Scientist: How does a nanobody grip a site where greasy side chains and strand backbone lie among charged residues? The target is a DUF2299 domain-containing protein from Sulfolobaceae.

Target sequence: MKVEELIDIIKWEGFKEALFYGLSECEELGKEFIGITLDNGDGIILRVNPYEYEILYILLYSNKKYSNNDLRLIGIFKSEENGNTYFIYQITNLRNFINMFGNDIKVIYVEVIRDALEDFLYTAMA

Starting nanobody: EVQLVESGGGLVQPGGSLTLSCAASGFTLSSYNMAWYRQAPGKKRELVAFISRSGSTNYMDSVKGRFTISRDNAKNSVYLQMNSLRAEDTAVYYCAAVVYFNEIFSWGQGTLVTVSS

Colleague: It has to cover the nonpolar surface while giving buried polar groups a partner. At the start, the binder's CDR3 loop lies across the target's strands, with CDR1, CDR2 and some framework residues alongside. All structures and binding effects here come from computation, not measurement. Numbering runs sequentially along each chain, without an antibody scheme, and each variant is compared with the current lead, initially the starting nanobody.

Scientist: F to V at position 50 with E to L at position 103: good idea or bad idea for binding?

Colleague: Bad idea; predicted binding drops. F50 in CDR2 rests on target Y109, and E103 in CDR3 hydrogen-bonds to target Y61 and S79. Valine offers less surface and leucine's side chain cannot hydrogen-bond, so either could be responsible. The variant has no reliable pose to inspect.

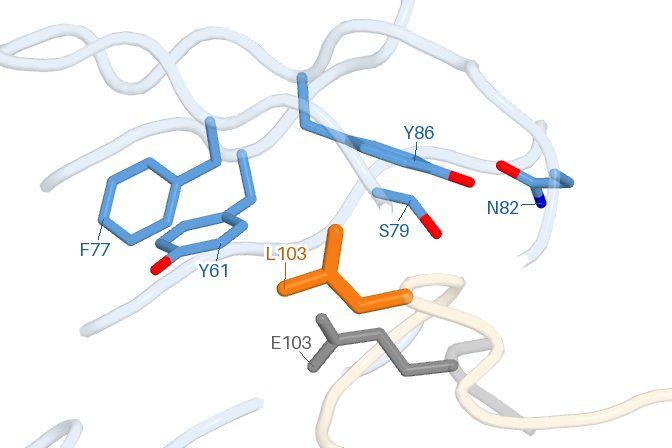
E to L at position 103 near target Y61, S79 and Y86, with the old side chain gray, the new one orange and target residues blue. In every panel, a dashed line is a polar contact in that particular model; the text follows the consensus of the predictions, so the two can differ.

Scientist: If the current lead acquires N to Y at position 33, which way does binding move?

Colleague: Downward, the prediction says. N33 in CDR1 hydrogen-bonds to target E111. Tyrosine's placement is uncertain, but it may be too long to replace that compact amide.

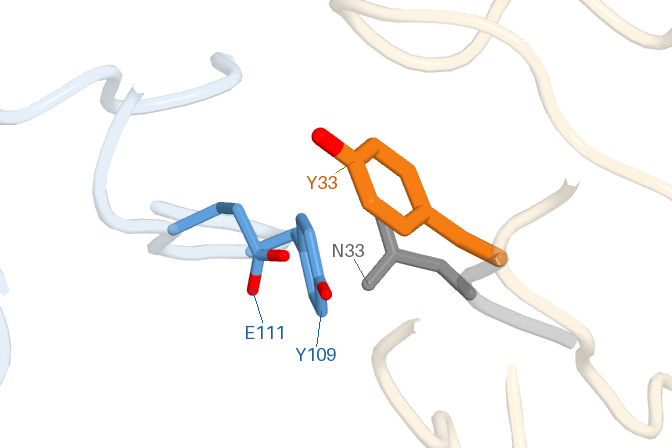
N to Y at position 33, with target Y109 and E111.

Scientist: Any binding benefit from R to L at position 53 plus E to K at position 103?

Colleague: None; the pair is a predicted liability. R53 in CDR2 forms a salt bridge with target E111, which leucine cannot do. Lysine reverses the charge at 103 and cannot accept hydrogen bonds from target Y61 and S79. No dependable structure emerges, and the effects cannot be separated.

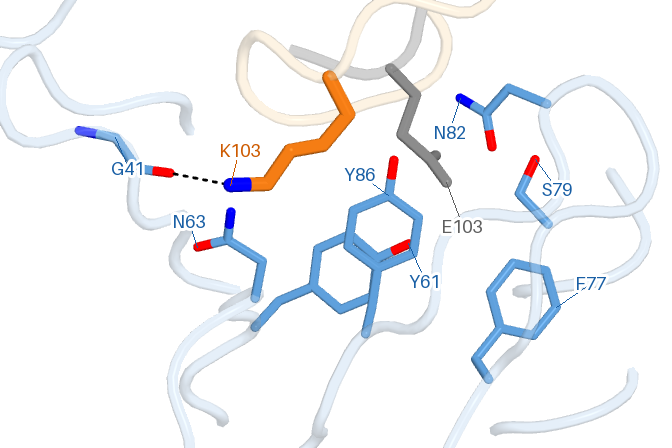
E to K at position 103, with target Y61, S79 and Y86.

Scientist: Does S to R at position 52 with F to L at position 105 improve binding, or is it a liability?

Colleague: It's a predicted liability. S52 in CDR2 has no lasting contact, while F105 in CDR3 leans on target E81. Arginine might crowd the interface, or leucine might replace the ring poorly; the modelled complex is too uncertain to say.

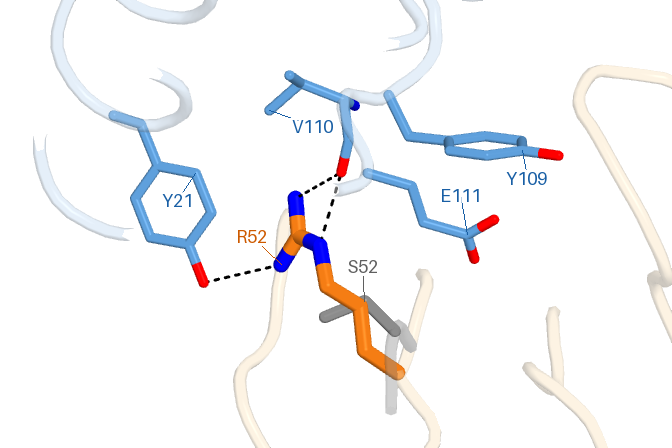
S to R at position 52, with target Y21, Y109, V110 and E111.

Scientist: Pick the word for binding after F to Y at position 101: stronger or weaker?

Colleague: Weaker, as computed. F101 in CDR3 nestles against target G35, I36, T37, G43, I45 and Y61. Glycines lack side chains, which can leave a hollow for a ring. Tyrosine cannot be placed confidently, but its hydroxyl plausibly lacks room or a partner there.

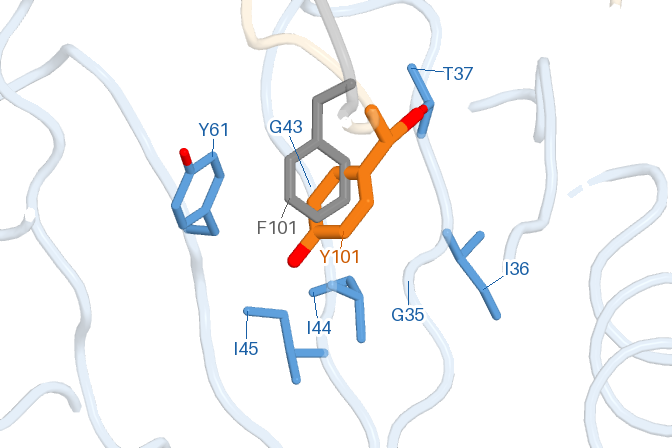
F to Y at position 101, with target G35, T37, G43, I45 and Y61.

Scientist: R to I at position 53 with Y to F at position 100: good idea or bad?

Colleague: Bad idea; expected affinity falls. Isoleucine cannot keep the salt bridge to target E111. Y100 in CDR3 lies against target E111, I113, R114 and L117 and hydrogen-bonds to the R114 backbone, and phenylalanine lacks its hydroxyl. Either polar loss could matter, though the new arrangement is unresolved.

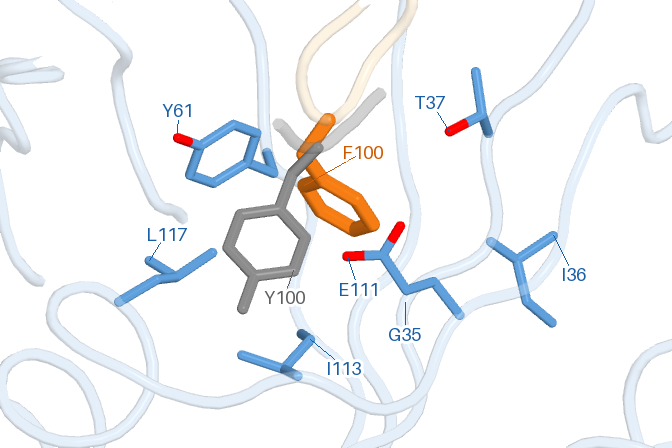
Y to F at position 100, with target E111, I113 and L117.

Scientist: Suppose the current lead takes V to N at position 99. Where does binding go?

Colleague: Most likely downward, by the prediction. V99 in CDR3 sits against target E81. Without a trustworthy pose, I can only infer that a branched nonpolar residue supports this part of the loop better than an amide.

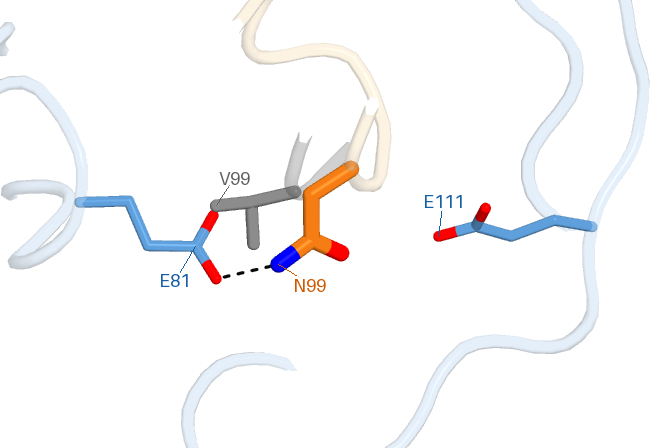
V to N at position 99, with target E81 and E111.

Scientist: Any benefit from S to Y at position 56 together with Y to H at position 100?

Colleague: Yes, a large predicted benefit, and this variant becomes the current lead. S56 in CDR2 only grazes target Y21, whereas Y56 covers target Y21, Y109 and V110 and hydrogen-bonds to Y21 through its own backbone. H100 keeps the old tyrosine's contacts and adds a hydrogen bond to target E111.

Elsewhere, binder R53 trades its salt bridge for contact with target R114, binder S54 bonds to target E25, and binder N58 bonds to the backbone of target V107. Broader burial at 56 and a well-placed ring nitrogen at 100 may both help, but the gain belongs to the pair.

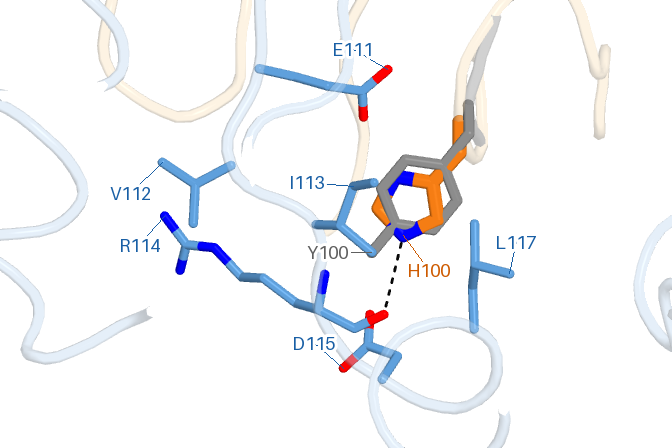
Y to H at position 100, with target E111, I113, R114 and L117.

Scientist: Does N to G at position 102 improve binding, or is it a liability?

Colleague: It's a large predicted liability. N102 in CDR3 only brushes target T37, G41 and Y109, and glycine makes a backbone hydrogen bond to Y109. Other bonds appear too, but binder N33 loses target E111, and binder H100 loses target I113 and its bond to the R114 backbone. Glycine's flexibility may let the loop settle less favorably.

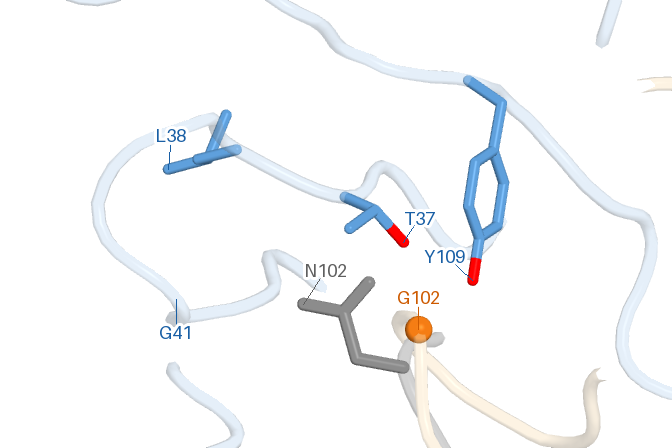
N to G at position 102, with target T37, G41 and Y109.

Scientist: Stronger or weaker with F to Y at position 105?

Colleague: Neither; predicted binding is about equal, so F105 stays. Both rings rest on target E81, suggesting the hydroxyl is tolerated. Binder N58 loses its bond to target V107 and its packing against I108, at no evident net cost.

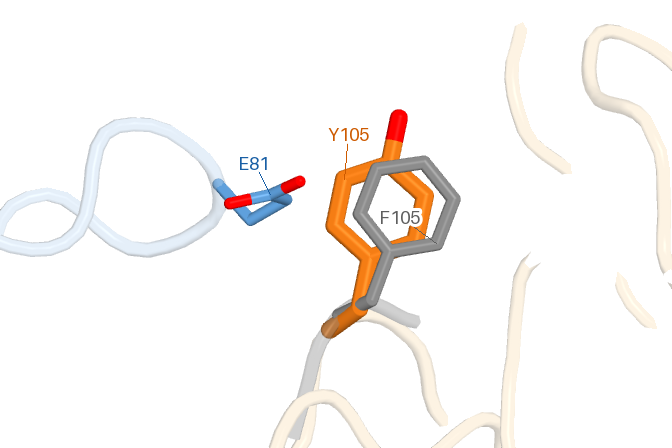
F to Y at position 105, with target E81.

Scientist: And F to V at position 105: good idea or bad?

Colleague: Bad idea; modelled binding drops. Valine still reaches target E81, but binder H100 no longer packs against target R114. Perhaps a broad ring braces CDR3 in a way valine cannot.

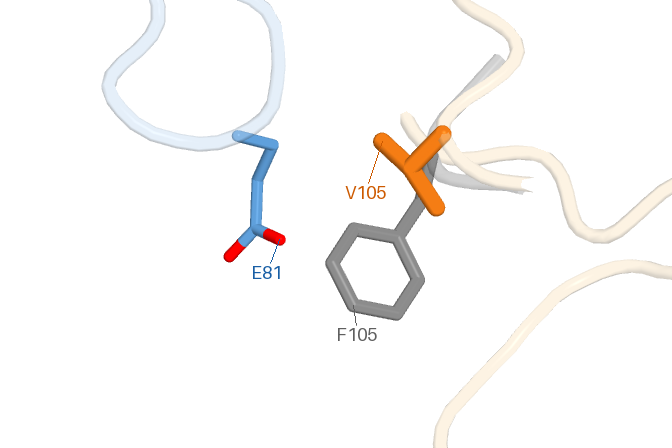
F to V at position 105, with target E81.

Scientist: If the current lead acquires Y to R at position 56, which way does binding move?

Colleague: Downward, as modelled. Arginine still touches target Y21 and V110 but loses Y109 and the hydrogen bond to Y21. Binder R53 and S54 also lose their contacts with target R114 and E25, respectively. A flexible cation seems a poorer match than a ring for this aromatic patch.

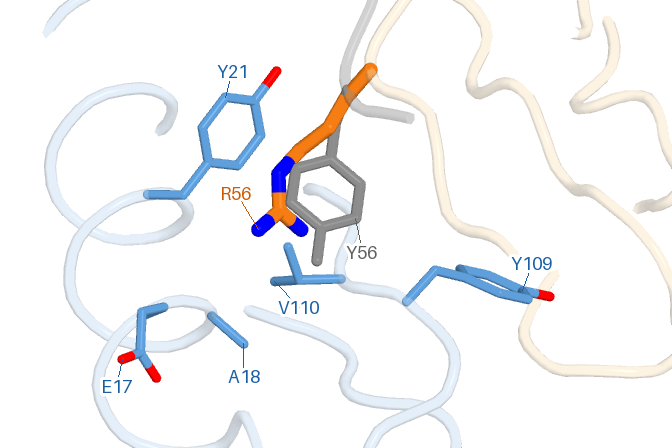
Y to R at position 56, with target Y21, Y109 and V110.

Scientist: Any benefit from Y to T at position 56?

Colleague: None; it's a computed liability. Threonine keeps no steady hold on the target, and the same neighboring CDR2 contacts disappear while CDR3 contacts shift. It is probably too short to span the patch. These single edits at 56 suggest that the tyrosine contributes in its own right.

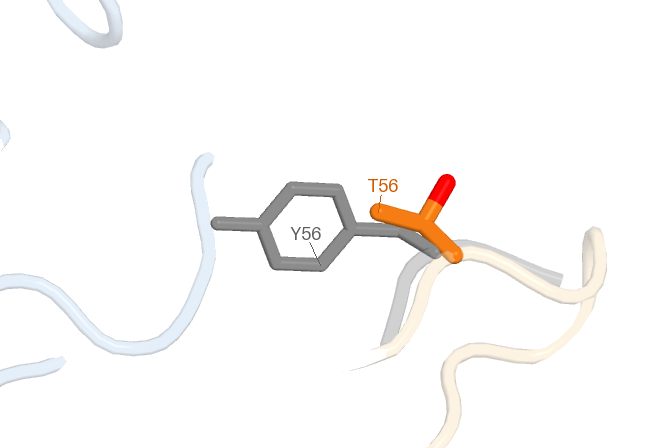
Y to T at position 56, with the old binder laid onto the new pose and no target residue close enough to draw.

Scientist: Does S to N at position 52 help binding or hurt it?

Colleague: It improves predicted binding and joins the current lead. Serine only skims target Y21 and V110, while asparagine hydrogen-bonds to the V110 backbone. Its slightly longer reach seems to suit the gap to that strand, even though binder N58 gives up its bond to target V107 and its packing against I108.

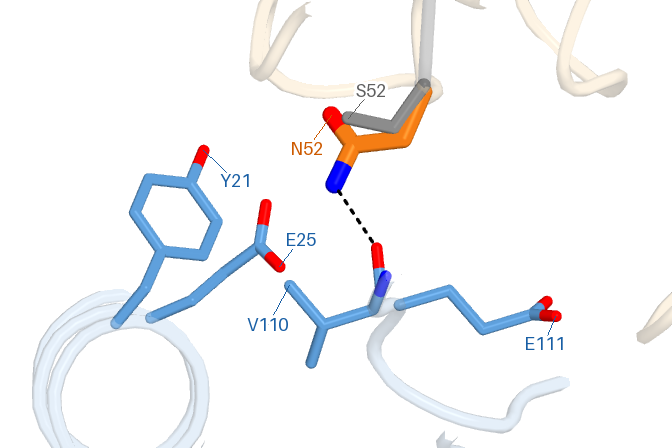
S to N at position 52, with target Y21, E25 and V110.

Scientist: Pick the word for N to P at position 52: stronger or weaker?

Colleague: Far weaker, in the prediction. Proline loses the bond to target V110 and finds no stable replacement. Binder S54 lets go of target E25, and binder Y56 and N102 lose contacts with target Y109. Proline has no hydrogen to donate, and its rigid ring may distort CDR2.

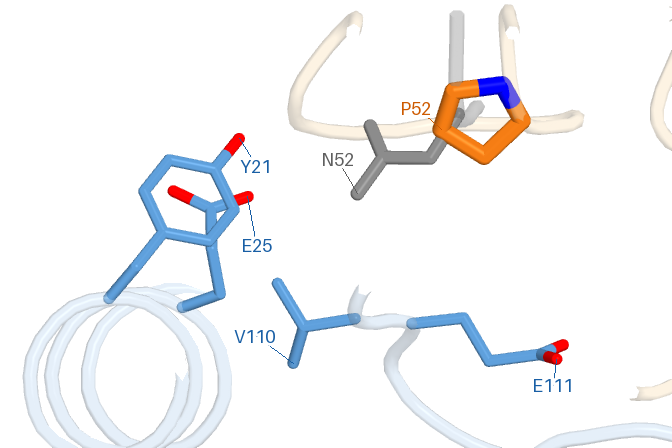
N to P at position 52, with target Y21, E25 and V110.

Scientist: N to Y at position 52: good idea or bad?

Colleague: Bad idea; predicted affinity falls sharply. The amide that bonds to target V110 is gone, and no convincing pose emerges. Crowding is a reasonable guess, and it also fits the earlier arginine variant, although that one carries a second edit.

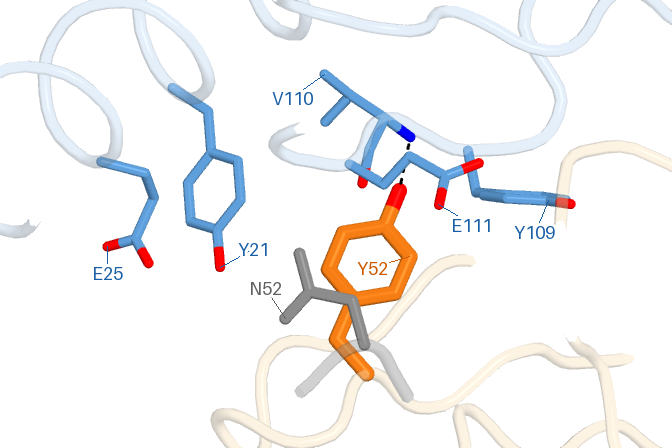
N to Y at position 52, with target Y21, Y109 and V110.

Scientist: Imagine F to P at position 105. Where does binding go?

Colleague: Steeply downward, as computed. Proline still touches target E81, and binder H100 loses its packing against target R114, just as with valine. The contacts don't explain the larger drop; proline's backbone restriction might.

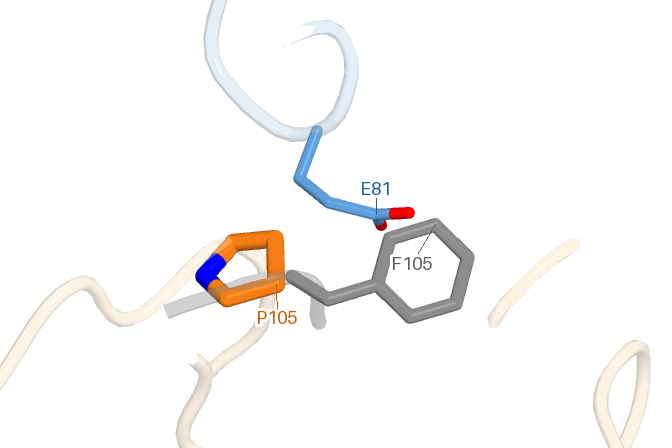
F to P at position 105, with target E81.

Scientist: Any binding benefit from N to S at position 58?

Colleague: Yes, a predicted benefit, and the edit is kept. Both residues hydrogen-bond from CDR2 to the backbone of target I108, while binder N102 loses its backbone bond to target Y109. These contacts don't account for the gain, though the smaller serine may make the same bond with less strain.

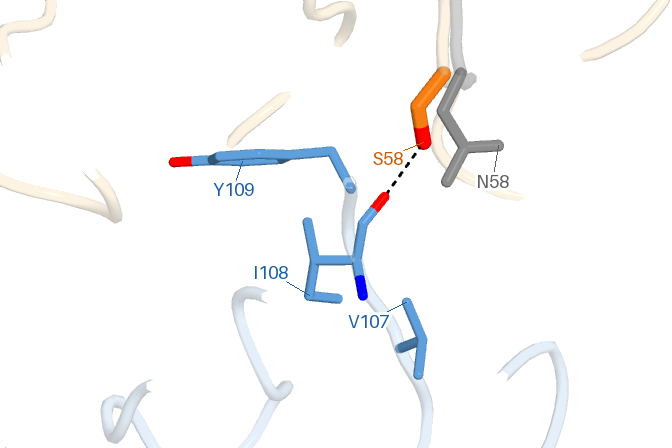
N to S at position 58, with target V107, I108 and Y109.

Scientist: Which design comes out best overall?

Colleague: The one carrying S to N at position 52, S to Y at position 56, N to S at position 58 and Y to H at position 100. Its predicted binding is far better than the starting nanobody's, and its interface is modelled with moderate confidence.

Final nanobody: EVQLVESGGGLVQPGGSLTLSCAASGFTLSSYNMAWYRQAPGKKRELVAFINRSGYTSYMDSVKGRFTISRDNAKNSVYLQMNSLRAEDTAVYYCAAVVHFNEIFSWGQGTLVTVSS

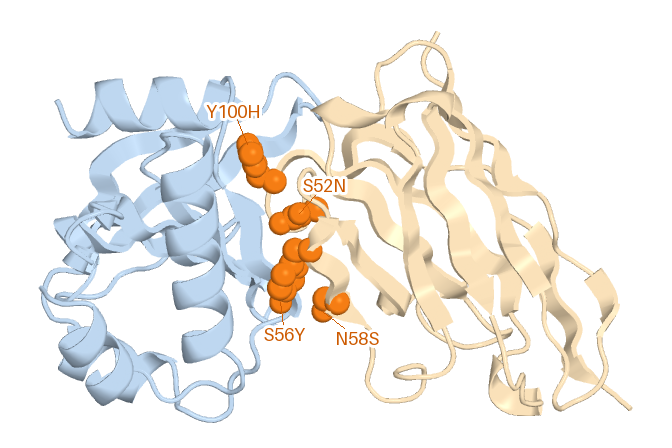
The whole final complex, with the target pale blue, the binder pale orange and side chains that differ from the start as orange spheres.

Scientist: So what does this target want from a binder?

Colleague: In CDR3, the predictions favor phenylalanine at 101 over the patch around target G35, G43 and I45, with valine at 99 and an aromatic ring at 105 beside target E81. Histidine at 100 bonds to target E111 and the R114 backbone, and glutamate at 103 bonds to target Y61 and S79, though neither position is edited alone.

In CDR2, they favor tyrosine at 56 against target Y21, Y109 and V110, along with compact polar side chains that meet the target's backbone: asparagine at 52 for V110 and serine at 58 for I108. They also favor keeping the binder's asparagines at 33 and 102.

On the binder, they argue against bulk at 33 or 52, a hydroxyl on the ring at 101, and losing the ring at 56 or 105. The largest predicted penalties come from tyrosine at 52, proline at 52 or 105, and glycine at 102, so both space and loop shape appear worth protecting, even where a side chain hardly meets the target.